# A minibinder on the helical face of a DUF4041 protein

The target is a DUF4041 domain-containing protein from Streptosporangium vulgare, or possibly one domain of it, and the binder has 68 residues.

Target: MVAYKERPAEVKARIKEMSRDGKAVLGSTNWQVNGSVAEGRRMVRDFSKLMLRAYNAEADNCVRTLRPYKLQSAVDRLGKAVEVIVKLGKTMSIHVSGDYHRLRVHELGLTADYLAKQEDRSHSHGREEGPRTRSVSEAGRKLPDALTAGTRGKREG

Starting binder: MTKEEKIEEILAMARKLPKKSPPGSVGYLIYHYGISEETVRAMLLAYSDVAIDEIYRDAKEDLEEAEQ

Folding the sequences together gives this model.
Amino acid sequence: MVAYKERPAEVKARIKEMSRDGKAVLGSTNWQVNGSVAEGRRMVRDFSKLMLRAYNAEADNCVRTLRPYKLQSAVDRLGKAVEVIVKLGKTMSIHVSGDYHRLRVHELGLTADYLAKQEDRSHSHGREEGPRTRSVSEAGRKLPDALTAGTRGKREG
Amino acid sequence: MTKEEKIEEILAMARKLPKKSPPGSVGYLIYHYGISEETVRAMLLAYSDVAIDEIYRDAKEDLEEAEQ
């Protein structure tokens, strides 16, 4: 529909990059521990790692349990995880990057689109005409994993 | 196990790794940075069950790796 849309593999790759590179959860750059800014930055980083683990667990669960037509509920649930992190990390200015949250919400949207197409295929057919095309069927099974084994064709779209 | 019970187990596992908890873990926050268990408990209580399940699983993995 939209003339330009990121592919699921590209979204998954960006999620991994931001999470690994410390760009998903951000915090103060001038926090100090015993007068050391360098140690303060390490503390903020280590706090942020714990909080990112919790956020990613919530996002991954939203993807795993997503049902067709329940996208907004999943988005709301993930938004609550953002609120918890901001509240807990307020003194160190810890928060979820807006870009990262939008990326995980986009991942949910792509997952919902896939599930809706799967439901339409099952519903309109009752049984598929001809065999499932083996070449692409696994690509849509689950958003992150639909593209893990199909890394060649789906790595970044 | 309830979320509260998992939280207490997370703290108990951290007590077993005062020098071996990896950066970013609950144990590292407590034993490297000196954050009290009471403060960490309050933080963990604010998380959802799903988030606590993940932190609990990670704490078990850290303990198992350290004991091997």

The site is helical. The target's M43, F47, L50, M51, A54, A57, V84 and L88 form a nonpolar surface, bordered by E39, R42, D46, K49, R53, E58 and N61. The binder meets it with helices 2, 3 and 4 and nearby loops.

All structures and outcomes here are computed rather than measured, so real binding may differ. Each mutant is made from the reference, the best design so far, and compared with it. Mutations always refer to the binder.

## The nonpolar surface and its rim

With I35L, computed binding goes down. The binder's I35 lies in a loop and rests against the target's M43 and F47, whereas the leucine mutant cannot be placed reliably. The two side chains are equal in size but branch at different carbons, which suggests that shape matters here as well as hydrophobicity.

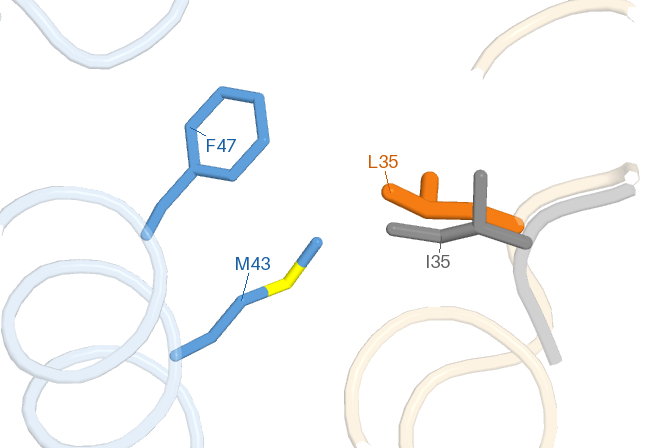
I35L beside the target's M43 and F47, with the old side chain gray, the new one orange and target residues blue. Dashes in these pictures mark polar contacts in a single prediction; only those that persist from model to model count as bonds in the text.

I55W ranks far lower. The isoleucine, on binder helix 4, touches the target's L50, and with tryptophan the model finds no convincing arrangement of the complex. A rigid double ring is probably too bulky for a space that suits a compact aliphatic group.

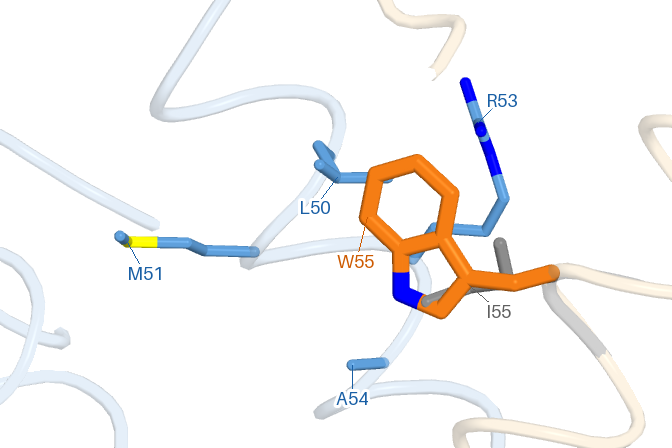
I55W laid onto the reference pose, with the target's L50, M51, R53 and A54.

Y33K sends computed binding sharply down. On binder helix 2, Y33 lies against the target's M43 and D46 and hydrogen-bonds to D46 and to the backbone of R42 and M43. The mutant's pose is uncertain. Lysine could in principle pair with an aspartate, but it is unlikely to reproduce a flat ring carrying a precisely held hydroxyl.

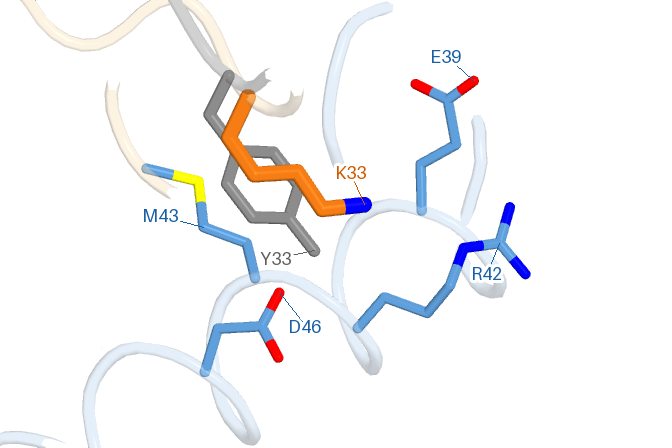
Y33K with the target's E39, R42, M43 and D46.

The M43L mutant ranks lower. The binder's M43, on helix 3, reaches the target's F47 and L88, while leucine leaves the binding mode unresolved. Methionine is long and flexible, and a shorter, forked side chain may struggle to meet both partners.

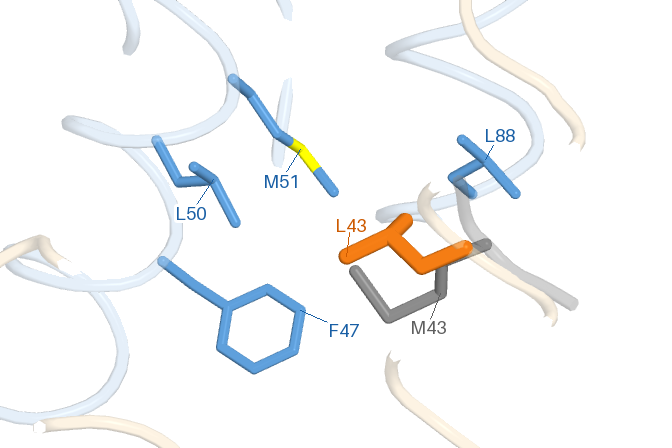
M43L among the target's F47, L50, M51 and L88.

Computed binding also falls with A51F. The alanine on binder helix 4 touches only the target's A54, and phenylalanine extends that contact to L50 and R53. Elsewhere, the binder's M43 gains the target's M51, and its A46 gains V84. However, the binder's V26, Y28 and Y47 lose the target's L50, D46 and L88, respectively. The ring seems to make room by shifting the binder, so more contact at one position need not improve the whole interface.

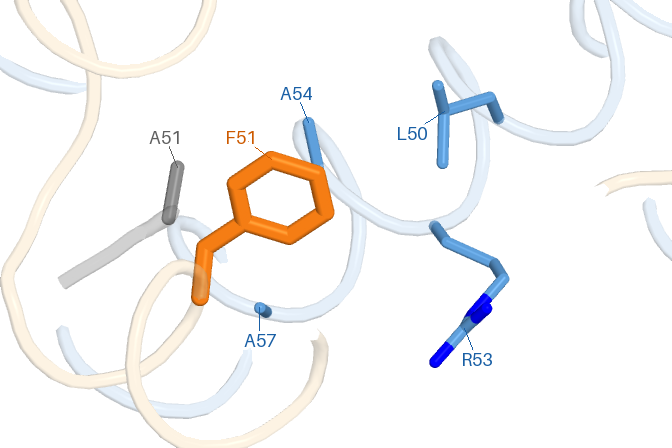
A51F with the target's L50, R53, A54 and A57.

Y33F ranks far below the reference. It keeps the ring that meets the target's M43 and D46 and removes only the hydroxyl, yet no dependable pose emerges. Taken with the lysine mutant, this points to tyrosine's hydrogen bonding as an anchor on the polar rim.

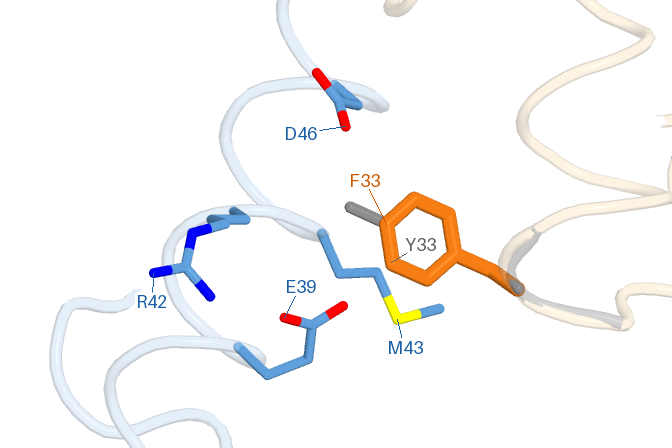
Y33F superimposed on the reference pose, near the target's E39, R42, M43 and D46.

## Alanines and a loop glycine

A46G brings a large drop in computed binding. The methyl group of the binder's A46, on helix 3, touches the target's L88, and without it the complex is poorly defined. Glycine both removes that contact and loosens the backbone, and either effect could contribute.

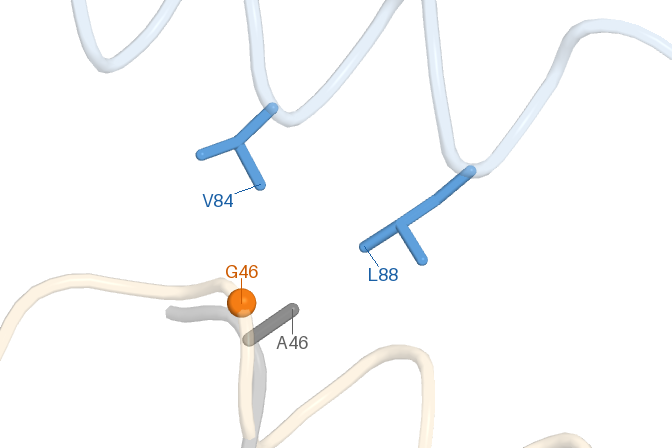
A46G opposite the target's V84 and L88.

For A51V, the ranking is far lower. The binder's alanine faces the target's A54, and the valine mutant has no trustworthy placement. Since phenylalanine also ranks lower here, the helices probably approach too closely for added bulk. Valine may fare worse because it branches right beside the backbone, where it cannot swing aside.

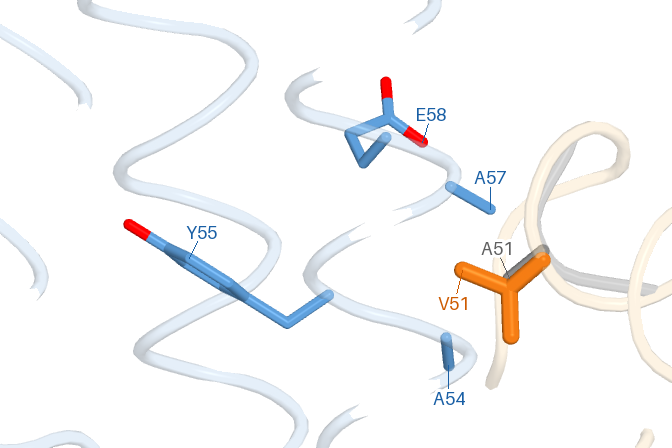
A51V laid onto the reference pose, with the target's A54, Y55, A57 and E58.

G24H takes computed binding steeply down. The binder's G24 sits in a loop and hydrogen-bonds through its backbone to the target's R53. With histidine, the model is unsure where the binder belongs. Glycine permits backbone angles that other residues resist, and the loop may need them to present this bond.

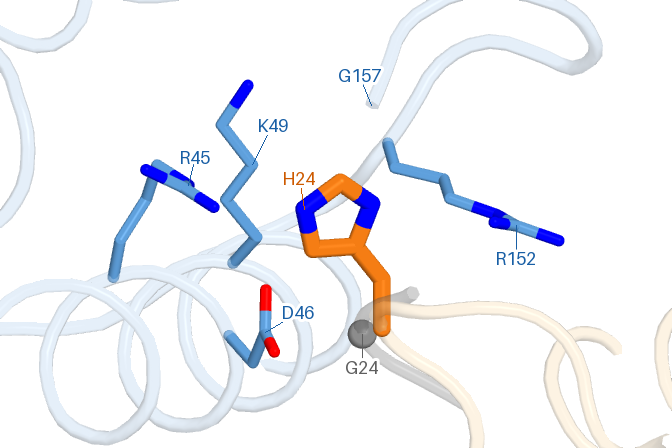
G24H with the target's R45, D46, K49, R152 and G157.

G24D likewise ranks far lower. An acid might seem a natural partner for the target's K49 and R53, but the glycine's backbone bond gives way to an unresolved pose. Similar outcomes from two quite different side chains suggest that this loop position is best left without one.

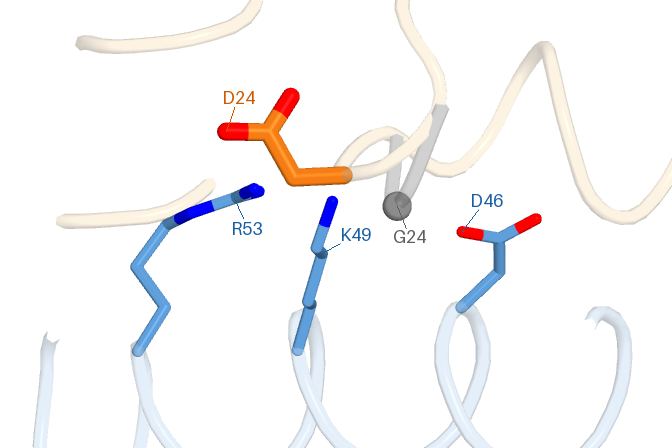
G24D overlaid on the reference pose, near the target's D46, K49 and R53.

## Along the binder's helices

With D58V, computed binding goes up by a large margin, and this mutant becomes the reference. The binder's D58, on helix 4, lies against the target's R53 and forms a salt bridge with it. Valine keeps the contact and gives up the charge pair. A plausible reading is that the bridge does not repay the cost of drawing a carboxylate partly out of water, while a nonpolar group sits comfortably along the arginine's hydrocarbon stem.

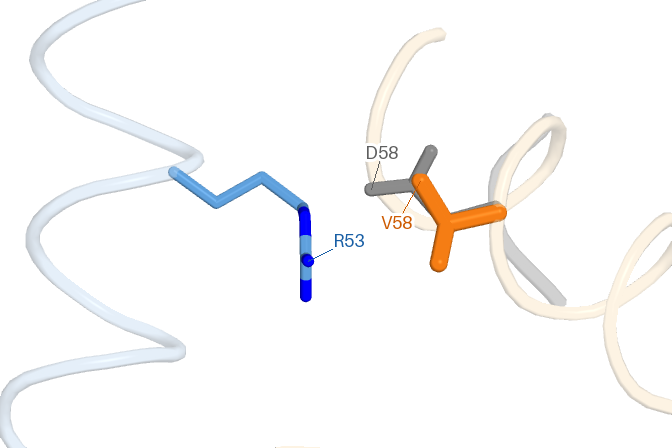
D58V next to the target's R53.

A46P leaves computed binding about level, and the reference stays. Where the binder's alanine rests on the target's L88, proline only grazes V84 and L88, and the binder's M43 loses its own contact with L88. The contacts do not explain why this costs so little. Unlike glycine, proline retains a side chain and restrains the backbone, which may be enough here.

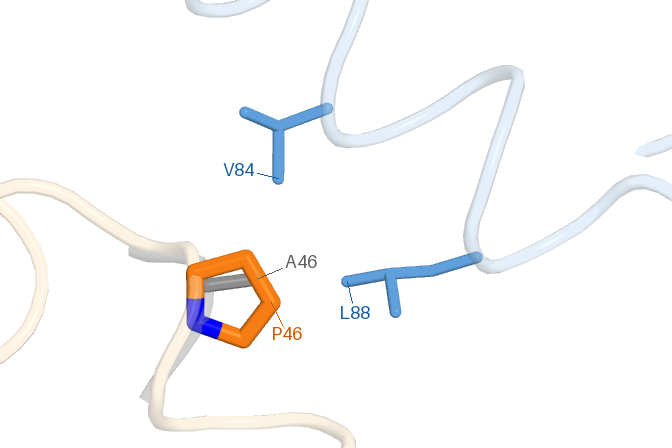
A46P beside the target's V84 and L88.

L29P ranks much lower. The leucine on binder helix 2 meets the target's F47, and the proline mutant yields no credible complex. Proline has less reach and lacks the amide hydrogen used in helical bonding, so it may both uncover the aromatic ring and distort the helix that carries Y33.

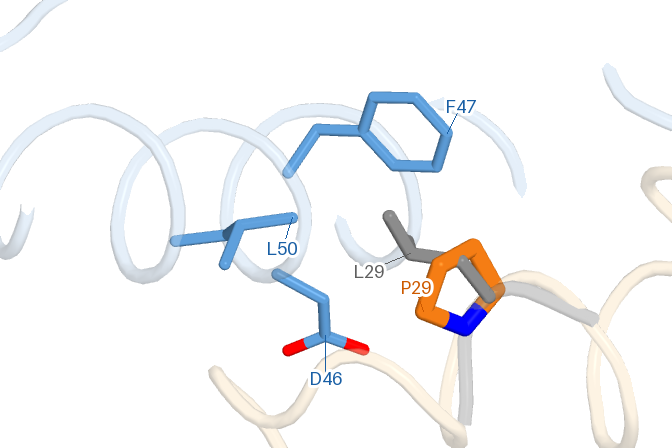
L29P with the target's D46, F47 and L50.

Computed binding falls a long way with V50L. In the current reference, V50 on binder helix 4 fits against the target's A57, E58 and N61, but leucine retains only N61. The longer side chain apparently cannot settle into the shallow seat that valine occupies.

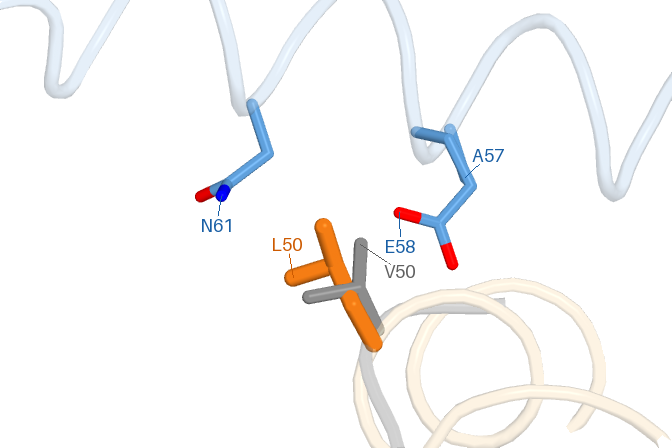
V50L with the target's A57, E58 and N61.

## Loops and edges

Y47F ranks higher and becomes the new reference, with D58V retained. The binder's Y47, in the loop between helices 3 and 4, contacts the target's A54, V84 and L88. Phenylalanine keeps these and adds the target's M51. The hydroxyl has no hydrogen-bond partner on the target, so removing it probably lets the ring settle better into nonpolar surroundings. The same substitution thus has opposite outcomes at binder positions 33 and 47, in keeping with what surrounds each hydroxyl.

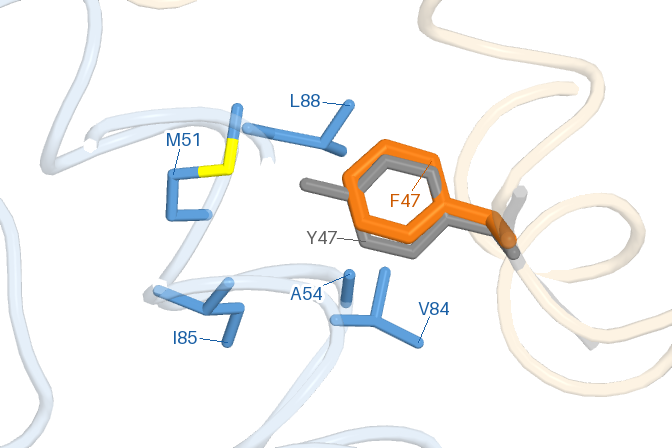
Y47F among the target's M51, A54, V84, I85 and L88.

P23Q makes no appreciable difference to computed binding and is not kept. The binder's loop proline only brushes the target's D46 and K49, and glutamine stays just as peripheral while also skimming R45. Neither appears to contribute much, in contrast to the glycine next door.

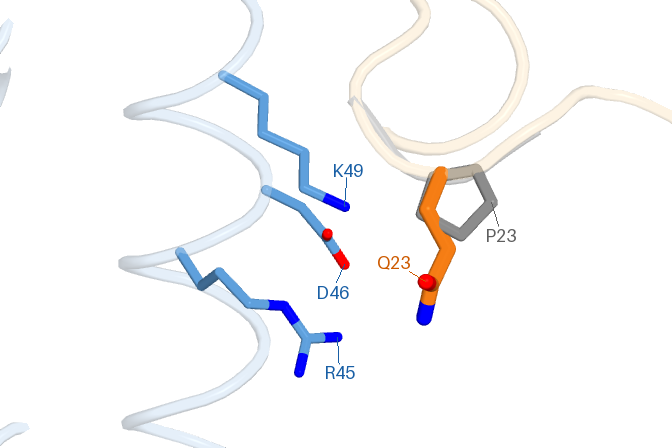
P23Q near the target's R45, D46 and K49.

The S48I mutant ranks far lower. In its loop, the binder's S48 hydrogen-bonds to the target's E58. Isoleucine touches the glutamate but cannot make that side-chain bond, and the binder's V50 loses contact with E58 as well. The likely penalty is a carboxylate crowded by hydrocarbon and deprived of its donor.

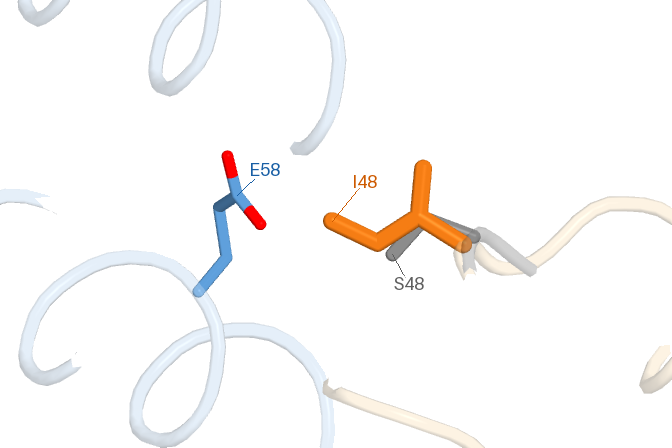
S48I facing the target's E58.

After V58A, computed binding is essentially unchanged, so valine remains. Alanine still touches the target's R53. The binder's E54 gains a salt bridge to that arginine, while the binder's R57 brings a like charge close to it, and these effects may offset each other. Because alanine does about as well as valine, the earlier gain probably owes more to removing aspartate than to valine's particular shape.

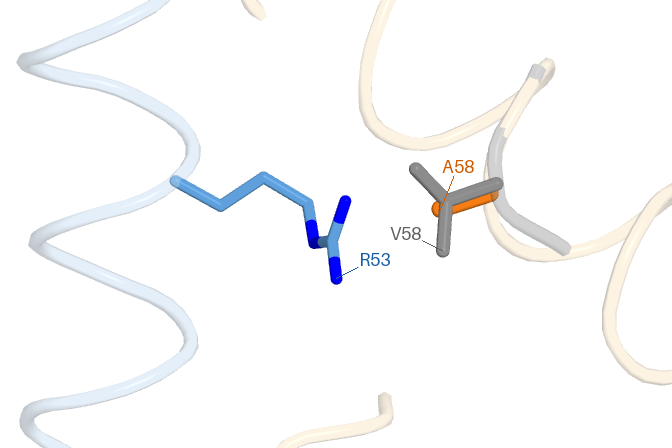
V58A beside the target's R53.

A46S ranks about even with the reference and is not carried forward. Serine preserves the contact that the binder's alanine makes with the target's L88. Alanine, proline and serine are all tolerated here, while glycine, tested before the two retained mutations, is not. A small side chain therefore seems to matter more than its polarity.

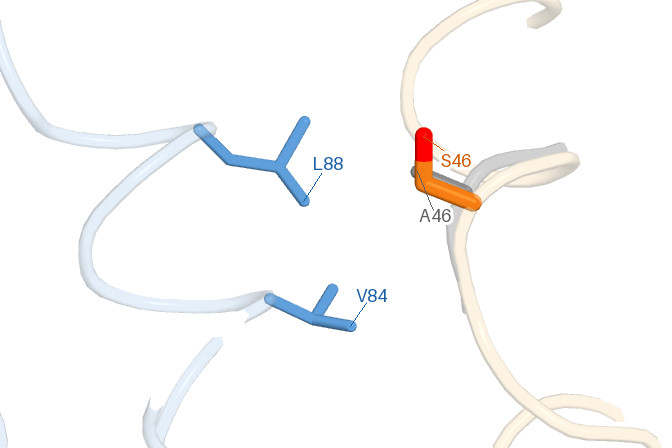
A46S with the target's V84 and L88.

## The interface as a whole

The best design is Y47F/D58V, which ranks far higher than the starting binder and has a confidently predicted interface.

Final binder: MTKEEKIEEILAMARKLPKKSPPGSVGYLIYHYGISEETVRAMLLAFSDVAIDEIYRVAKEDLEEAEQ

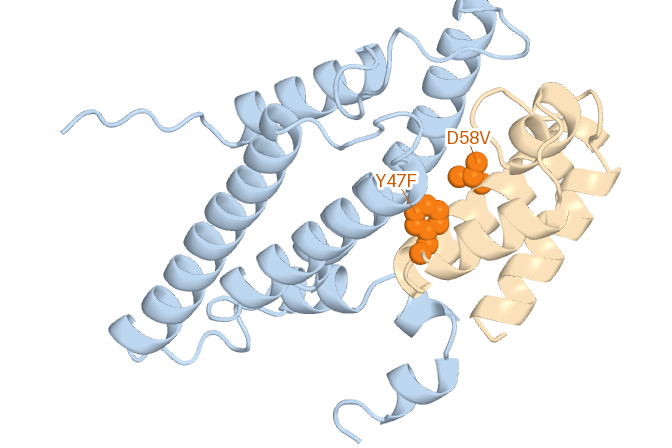
The final complex, with the target pale blue, the binder pale orange and the side chains that differ from the start as orange spheres.

The predictions favor a closely fitted nonpolar core. The binder's L29, I35 and M43 gather around the target's F47, its V26 and I55 cover L50, and phenylalanine at binder position 47 spans the target's M51, A54, V84 and L88. Shape appears to count, since leucine ranks lower at binder positions 35, 43 and 50. Alanine is preferred at binder position 51, and a small side chain suffices at 46.

On the rim, the predictions favor specific hydrogen bonds: the binder's Y33 to the target's D46 and nearby backbone, its S48 to E58, and a glycine at 24, whose backbone bonds to R53 in the starting design. At binder position 58, a small nonpolar residue against the target's R53 is preferred to aspartate, despite the lost salt bridge.

The changes to avoid, by these predictions, are extra bulk at binder positions 50, 51 and 55, a side chain at 24, proline at 29, glycine at 46, and loss of the hydroxyl at 33 or 48.